Client: The target is a bacterial DUF2283 domain-containing protein.

Target sequence: MKPLKVTYDGEANAAYIYLTDPQVQPKSAYTYPCDPIAVDGMINLDFDRSGVLIGIEVLAADSKLPPFLLESAERIDRKGS

Starting minibinder: SKKKKEKQLLKFFKKQLQVGANLMKKNGGELNDSQRWDFESALRNFYLFMGPFGIYEVVIDSDYEVHLIKIQ

The predicted pose of the binder on its target:
């Protein structure tokens, strides 16, 4: 079982969930934004050229994602490892 | 109603775009690559969801306050 890569920028309160192998860097061909009123937030779905969902962008992440996911996420707002 | 939805969207996008503007203020007018991508996503979504209501302009003033201005 392979865990998904999740990144979190605590300064921006923004997270990204990668749905592909993180060593493969597929390009987003288009993005579908969820209705911000309907989901009470900003959640964007990224698709490649073939229509495959490759990532999910989540703003205001601490209100939209469970804490265990954010706690295990790779922090991109901190220095070094 | 349509007017109510327009007001709700304006309040929402003001908050989201203001996050990026506040980071710019903190960092001397700059965003790192990830923050820039987040800000640009919010900007694209703003223009997309506001389109049915009119033509809008986003202005960040010298104090880094975001203004969402309906011009048409």
């Amino acid at each position: 079982m392979k865990p998904l890569k999740v990144t979190y920028d605590g300064e921006a309160n923004a997270a990204y969930i990668y749905l592909t192998d993180p060593q493969v860097q597929p390009k987003s061909a288009y993005t579908y934004p969820c209705d911000p009123i309907a989901v009470d937030g900003m959640i964007n779905l990224d698709f490649d050229r073939s229509g495959v969902l490759i990532g999910i962008e989540v703003l205001a992440a601490d209100s939209k994602l469970p804490p265990f996911l954010l706690e295990s996420a790779e922090r991109i707002d901190r220095k070094g490892s | 109603s349509k007017k109510k939805k327009e007001k709700q969207l304006l309040k929402f996008f003001k908050k989201q775009l203001q996050v990026g503007a506040n980071l710019m203020k903190k960092n001397g007018g700059e965003l790192n690559d990830s923050q820039r991508w987040d800000f640009e996503s919010a900007l694209r979504n703003f223009y997309l969801f506001m389109g049915p209501f009119g033509i809008y302009e986003v202005v960040i003033d010298s104090d880094y306050e975001v203004h969402l201005i309906k011009i048409q």

Consultant: All structures and binding outcomes here are computed predictions, and none rests on a measurement.

Client: The first step puts Q16L and F49M into the binder. What happens?

Consultant: Predicted affinity decreases sharply. F49, on the binder's second helix, lies against target P33, D35 and P36, while Q16, on the first helix, only grazes the target. The variant cannot be placed reliably. Losing an aromatic ring against prolines may be costly, but either mutation could be responsible.

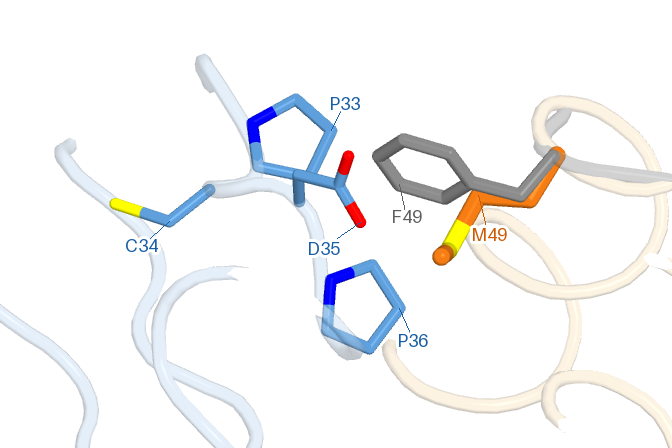
F49M near target P33, D35 and P36, overlaid on the earlier design's pose, with the old side chain gray, the new one orange and target residues blue. Here and below, any dashes link polar atoms that lie close in one sampled model; the text goes by what most predictions agree on, which may be fewer bonds.

Client: What about W37N with S41N?

Consultant: That is expected to be a far weaker binder. In the starting design, W37 rests against target Y16 and S41 hydrogen-bonds to target E57. No dependable binding arrangement emerges for the variant. Asparagine probably cannot replace tryptophan's broad surface, though the effects aren't separated.

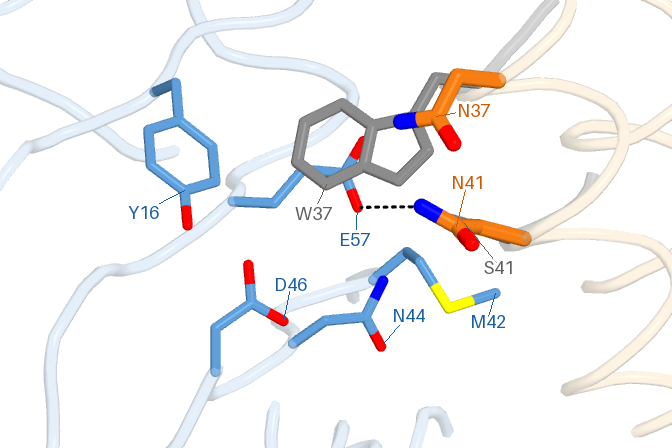
W37N and S41N with target Y16, N44, D46 and E57.

Client: And V19E with A42M?

Consultant: The pair is predicted to be severely damaging, so the start remains the running best. The binder's V19 normally touches target A12, and its A42 touches target M42. Without a trustworthy model of the variant complex, I can only suggest that a charge at a nonpolar contact, or extra bulk in a close fit, is unwelcome.

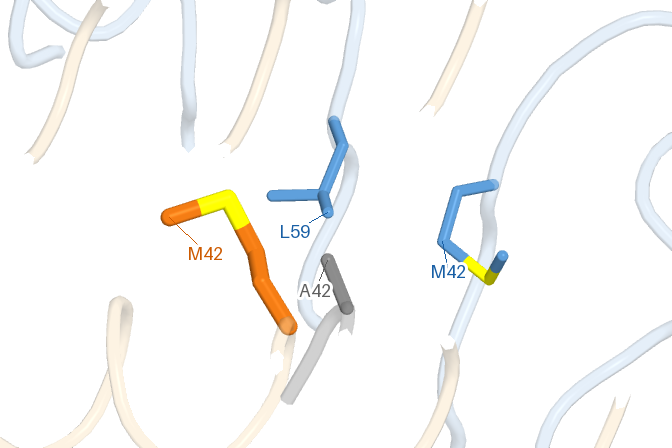
The binder's A42M beside target M42 and L59.

Client: What does G20F do alone?

Consultant: The modelled interaction gets much stronger. Glycine, in the first helix, has no lasting contact with the target, whereas phenylalanine reaches target L59, and binder Q16 now settles against that leucine too. The likely benefit is burial of a hydrophobic surface, and replacing glycine may also steady the helix. G20F is carried forward into the running best.

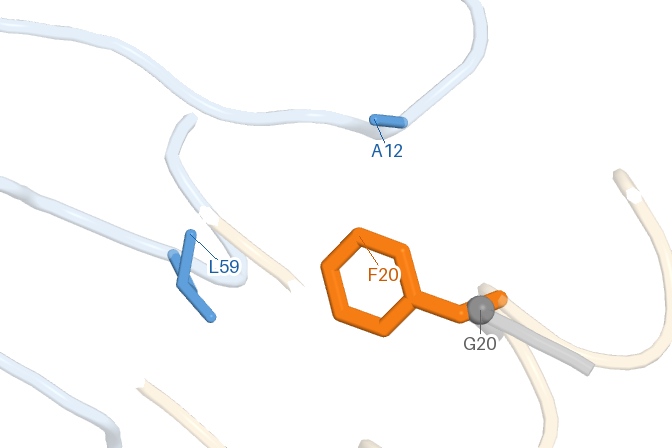
G20F with target A12 and L59.

Client: On that background, how do Q35N and N45L fare?

Consultant: This variant is predicted to bind far more weakly. In the running best, Q35 hydrogen-bonds to target D9, and N45 hydrogen-bonds to target N44 while touching M42. The variant's placement is too uncertain to give contacts. A shorter amide might fall short of D9, and leucine's side chain cannot hydrogen-bond, so either could hurt.

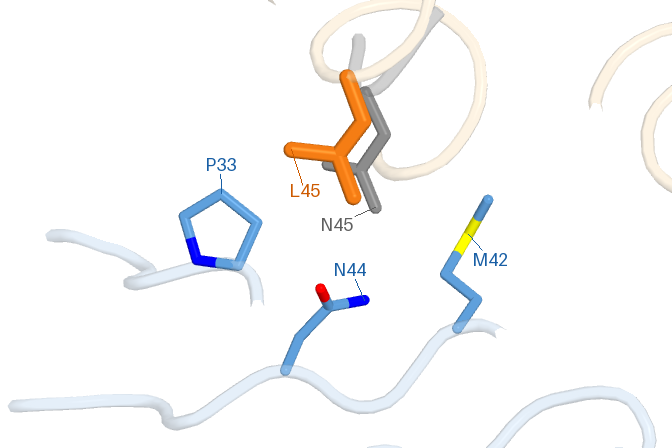
N45L among target P33, M42 and N44.

Client: Suppose the mutations are F12Y and D38V.

Consultant: Predicted affinity decreases. Binder F12 sits against target P36, G41 and M42; tyrosine gives up the packing with M42 but hydrogen-bonds to the backbone of G41 and M42. Valine at binder position 38 keeps the contact with target L59 and removes a negative charge near target E57. Both look reasonable, so the contacts don't readily explain the loss.

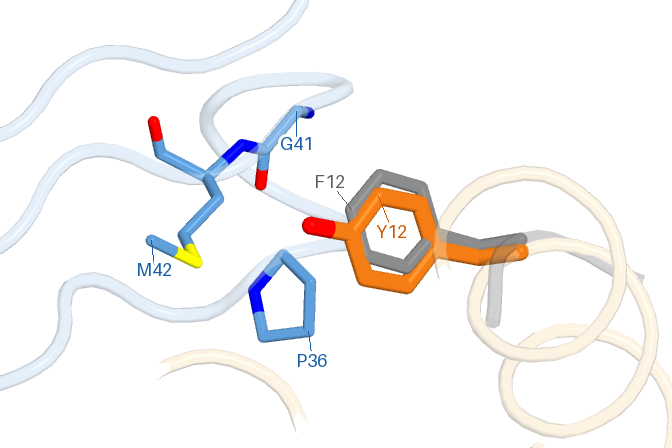
F12Y with target P36, G41 and M42.

Client: How about F12I together with Q16F?

Consultant: They are predicted to be tolerated, with no real gain, and the running best stays. Isoleucine keeps target P36 and trades G41 and M42 for I37, which binder K5 now touches as well. F16 extends glutamine's contact with target L59 to G41 and A60. One mutation may be covering ground that the other vacates.

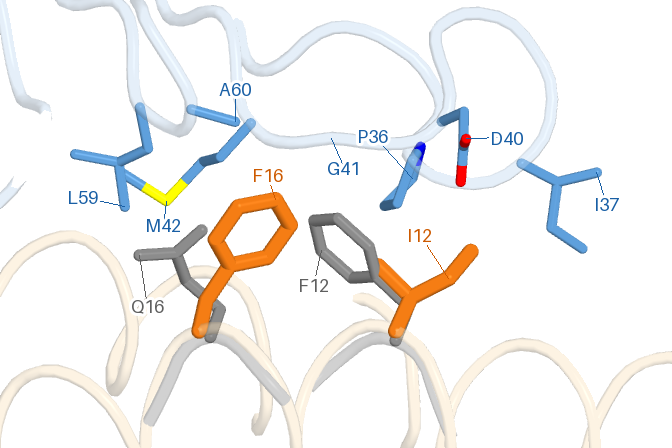
F12I and Q16F with target P36, I37, G41, M42, L59 and A60.

Client: What comes of F13Y and S41T?

Consultant: The modelled interaction gets much weaker. Either ring at binder position 13 meets target P36, but threonine loses serine's hydrogen bond to target E57 and only brushes the surface. Binder N45 also shifts from target M42 to P33. The missing bond is a plausible cause, although tyrosine may share the blame.

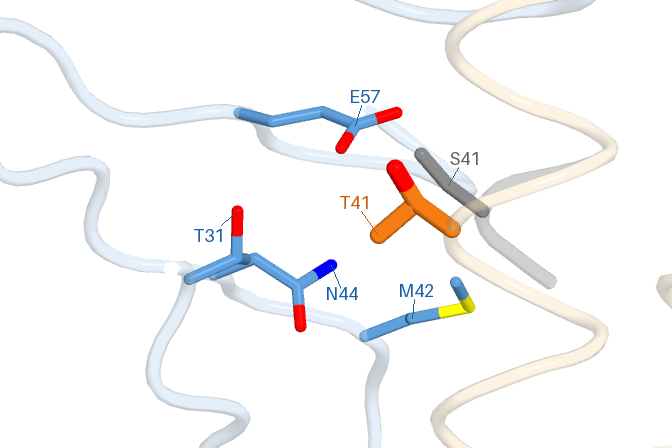
S41T near target T31, N44 and E57.

Client: And A21L by itself?

Consultant: Predicted affinity is essentially unchanged. Neither alanine nor leucine at this first-helix position keeps in touch with the target, so the extra hydrophobic bulk presumably has nothing to cover. It isn't kept.

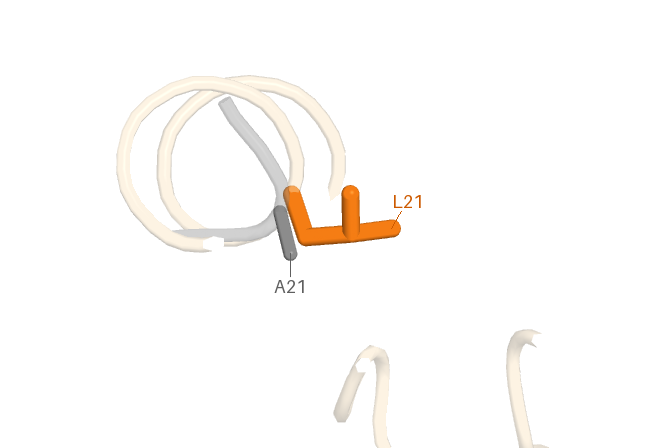
A21L, with no target residue near enough to draw.

Client: The next step pairs D38H with S41R. What is the result?

Consultant: It is expected to be a stronger binder, and both mutations join the running best. On the second helix, D38 touches target L59 but puts a negative charge beside E57. Histidine keeps L59, adds contact with target A14 and E57, and hydrogen-bonds to the latter. Arginine replaces serine's hydrogen bond with salt bridges to target D46 and E57. Together they seem to complement this acidic patch, though neither can take sole credit.

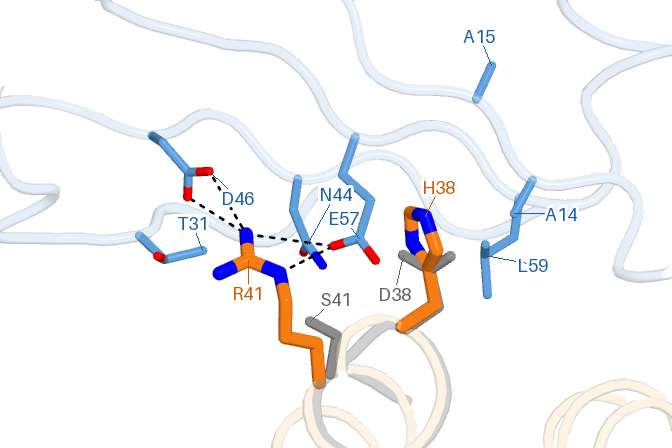
D38H and S41R with target A14, D46, E57 and L59.

Client: What if R41M follows?

Consultant: The design is predicted to bind more weakly. Methionine lies along target T31 and E57, but the salt bridges to D46 and E57 are gone. As a lone mutation, it suggests that a long side chain without the positive charge does only part of the job.

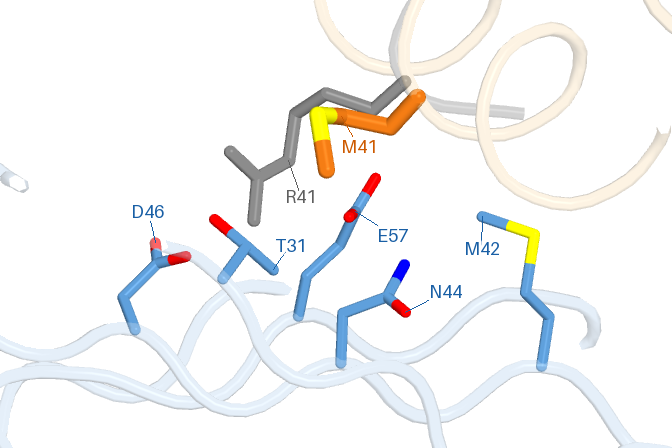
R41M with target T31, D46 and E57.

Client: How do F13I and K26R compare with the running best?

Consultant: They are predicted to be damaging. Isoleucine loses the hold that F13 has on target P36, and binder F49 slips from target D35, although binder K5 gains target I37. Lysine and arginine at position 26 both merely skim target E11 in this comparison, so the lost ring seems the likelier cause.

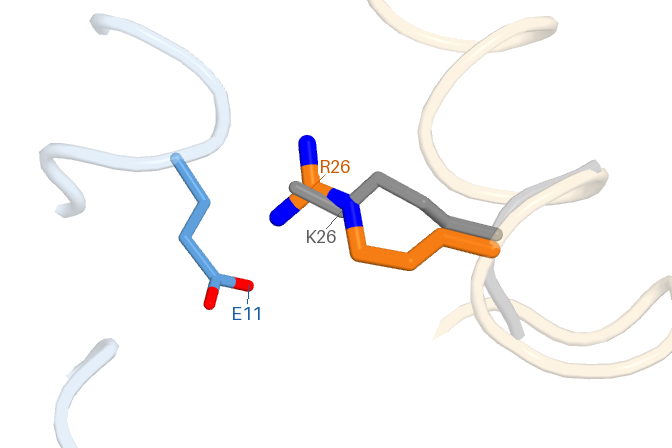
K26R beside target E11.

Client: What about Q8L with R41Y?

Consultant: Predicted affinity decreases steeply. Binder position 8 touches target I37 either way. Tyrosine spreads over target T31, N44, D46 and E57 and hydrogen-bonds to D46, but forms no salt bridge, and binder W37 loses target E57. New contacts elsewhere, with target M42 and C34, don't rescue it. The lost charge probably contributes, but Q8L's share is unknown.

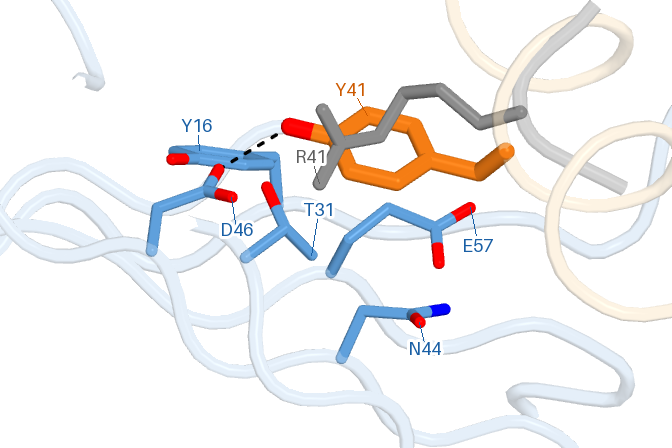
R41Y among target T31, N44, D46 and E57.

Client: And the single mutation R41E?

Consultant: That is expected to be a weaker binder. Glutamate still touches target E57, but sets like charges side by side where arginine makes salt bridges. This fits a preference for positive charge here.

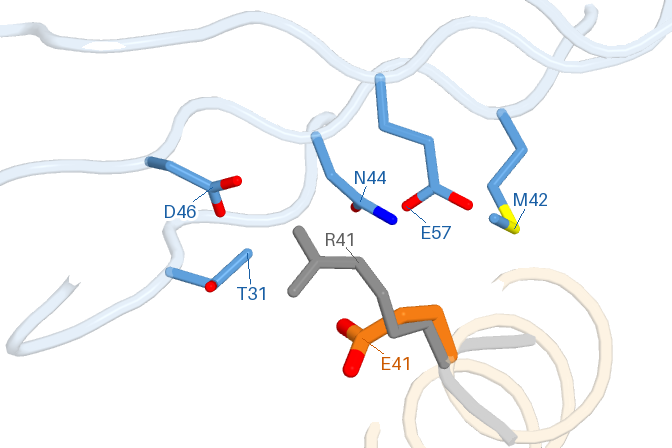
R41E with target D46 and E57.

Client: Where do R41I and F49T lead?

Consultant: The modelled interaction gets far weaker. Isoleucine contacts target N44 and E57 without arginine's salt bridges. Threonine scarcely reaches target P33, where phenylalanine covers P33, D35 and P36. Among other shifts, binder L48 loses P33 and binder W37 loses E57. Giving up both charge pairing and ring packing may account for the size of the drop.

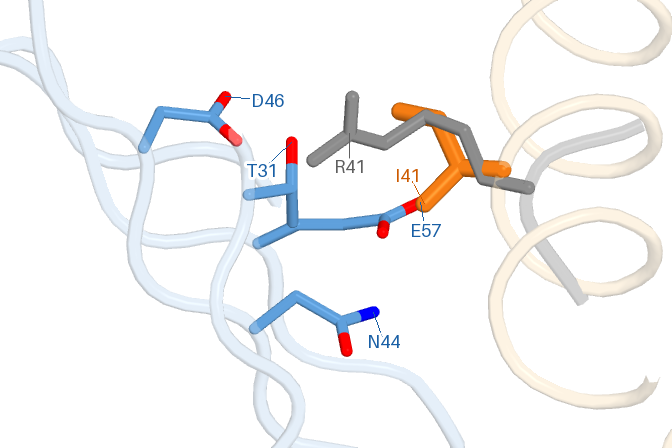
R41I near target N44, D46 and E57.

Client: What happens with Q8M and V19Y?

Consultant: Predicted affinity stays about level, and neither is adopted. Methionine meets target I37 as glutamine does. Tyrosine keeps valine's contact with target A12, adds N13 and hydrogen-bonds to the backbone of E11. Meanwhile, target M42 exchanges binder F12 for Q16 as a partner. Extra contacts need not bring a net benefit.

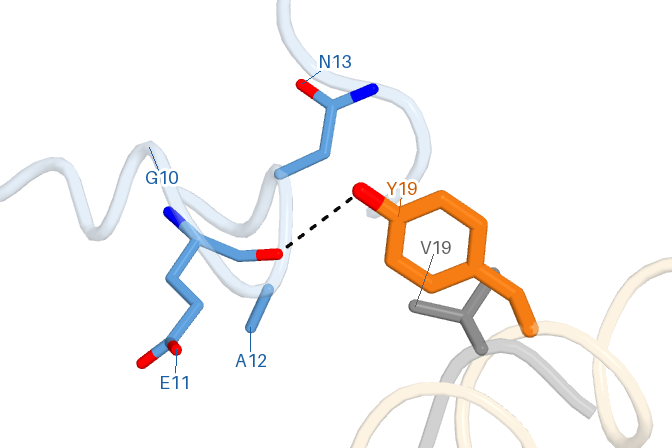
V19Y with target E11, A12 and N13.

Client: And Q35R with F49L?

Consultant: This pair is predicted to be tolerated, leaving the running best as it is. Arginine turns the hydrogen bond with target D9 into salt bridges with D9 and E11. Leucine retains target P36 but lets go of P33 and D35. A gain may offset a loss, or both effects may be small.

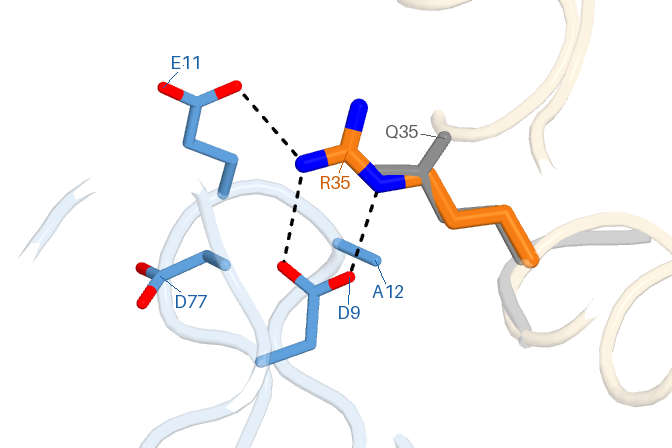
Q35R with target D9 and E11.

Client: What do K5R and F12I do together?

Consultant: The design is predicted to bind more tightly and becomes the running best. Arginine preserves lysine's salt bridge to target D35 and also leans on I37. Isoleucine again leaves target G41 and M42 for I37 while keeping P36, and binder Q16 gains a hydrogen bond to the backbone of G41. Better enclosure of I37 may help, but similar contacts appear in the neutral F12I and Q16F step, so arginine itself or the Q16 bond may matter.

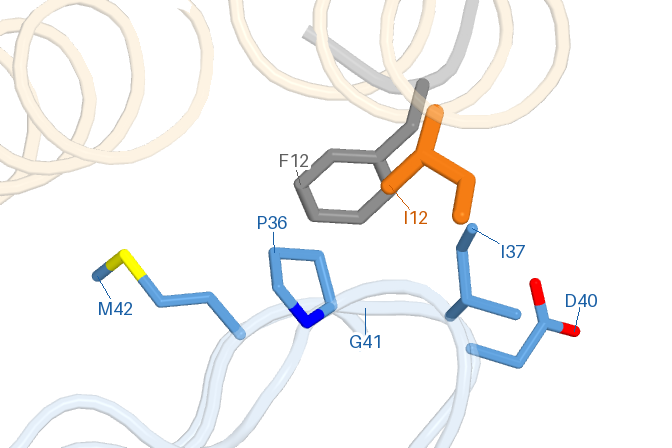
F12I with target P36, I37, G41 and M42.

Client: Which design comes out best overall?

Consultant: The one carrying K5R, F12I, G20F, D38H and S41R. It is expected to be a much stronger binder than the start, and its interface is modelled with confidence.

Its sequence: SKKKREKQLLKIFKKQLQVFANLMKKNGGELNDSQRWHFERALRNFYLFMGPFGIYEVVIDSDYEVHLIKIQ

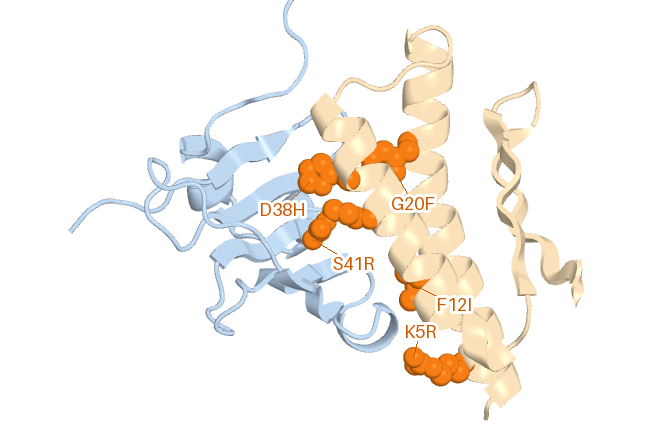
The whole final complex, with the target pale blue, the binder pale orange and side chains that differ from the start as orange spheres.

Client: So what does this target want from a binder?

Consultant: On the first helix, the predictions favor a large hydrophobic side chain at position 20 against target L59; phenalylanine there is the clearest single gain. Binder L9, I12 and F13 cover the target's P36 and I37 patch, with R5 pairing with target D35 alongside. Binder V19 and L23 rest on target A12, and Q16 bonds to the target backbone.

On the second helix, they favor partners for the target's acidic D46 and E57: arginine at 41, with a hydrogen-bonding histidine at 38. The best design also keeps aromatic W37 against target Y16 and F49 across target P33 and P36, with polar Q35 and N45 bonding to target D9 and N44. Support for those comes only from paired mutations.

The predictions argue against replacing R41 with a neutral or acidic residue. Less certainly, they discourage losing the rings at binder positions 13 and 37, or combining a charge at 19 with bulk at 42. Added size at position 21, which doesn't reach the target, brings no predicted benefit.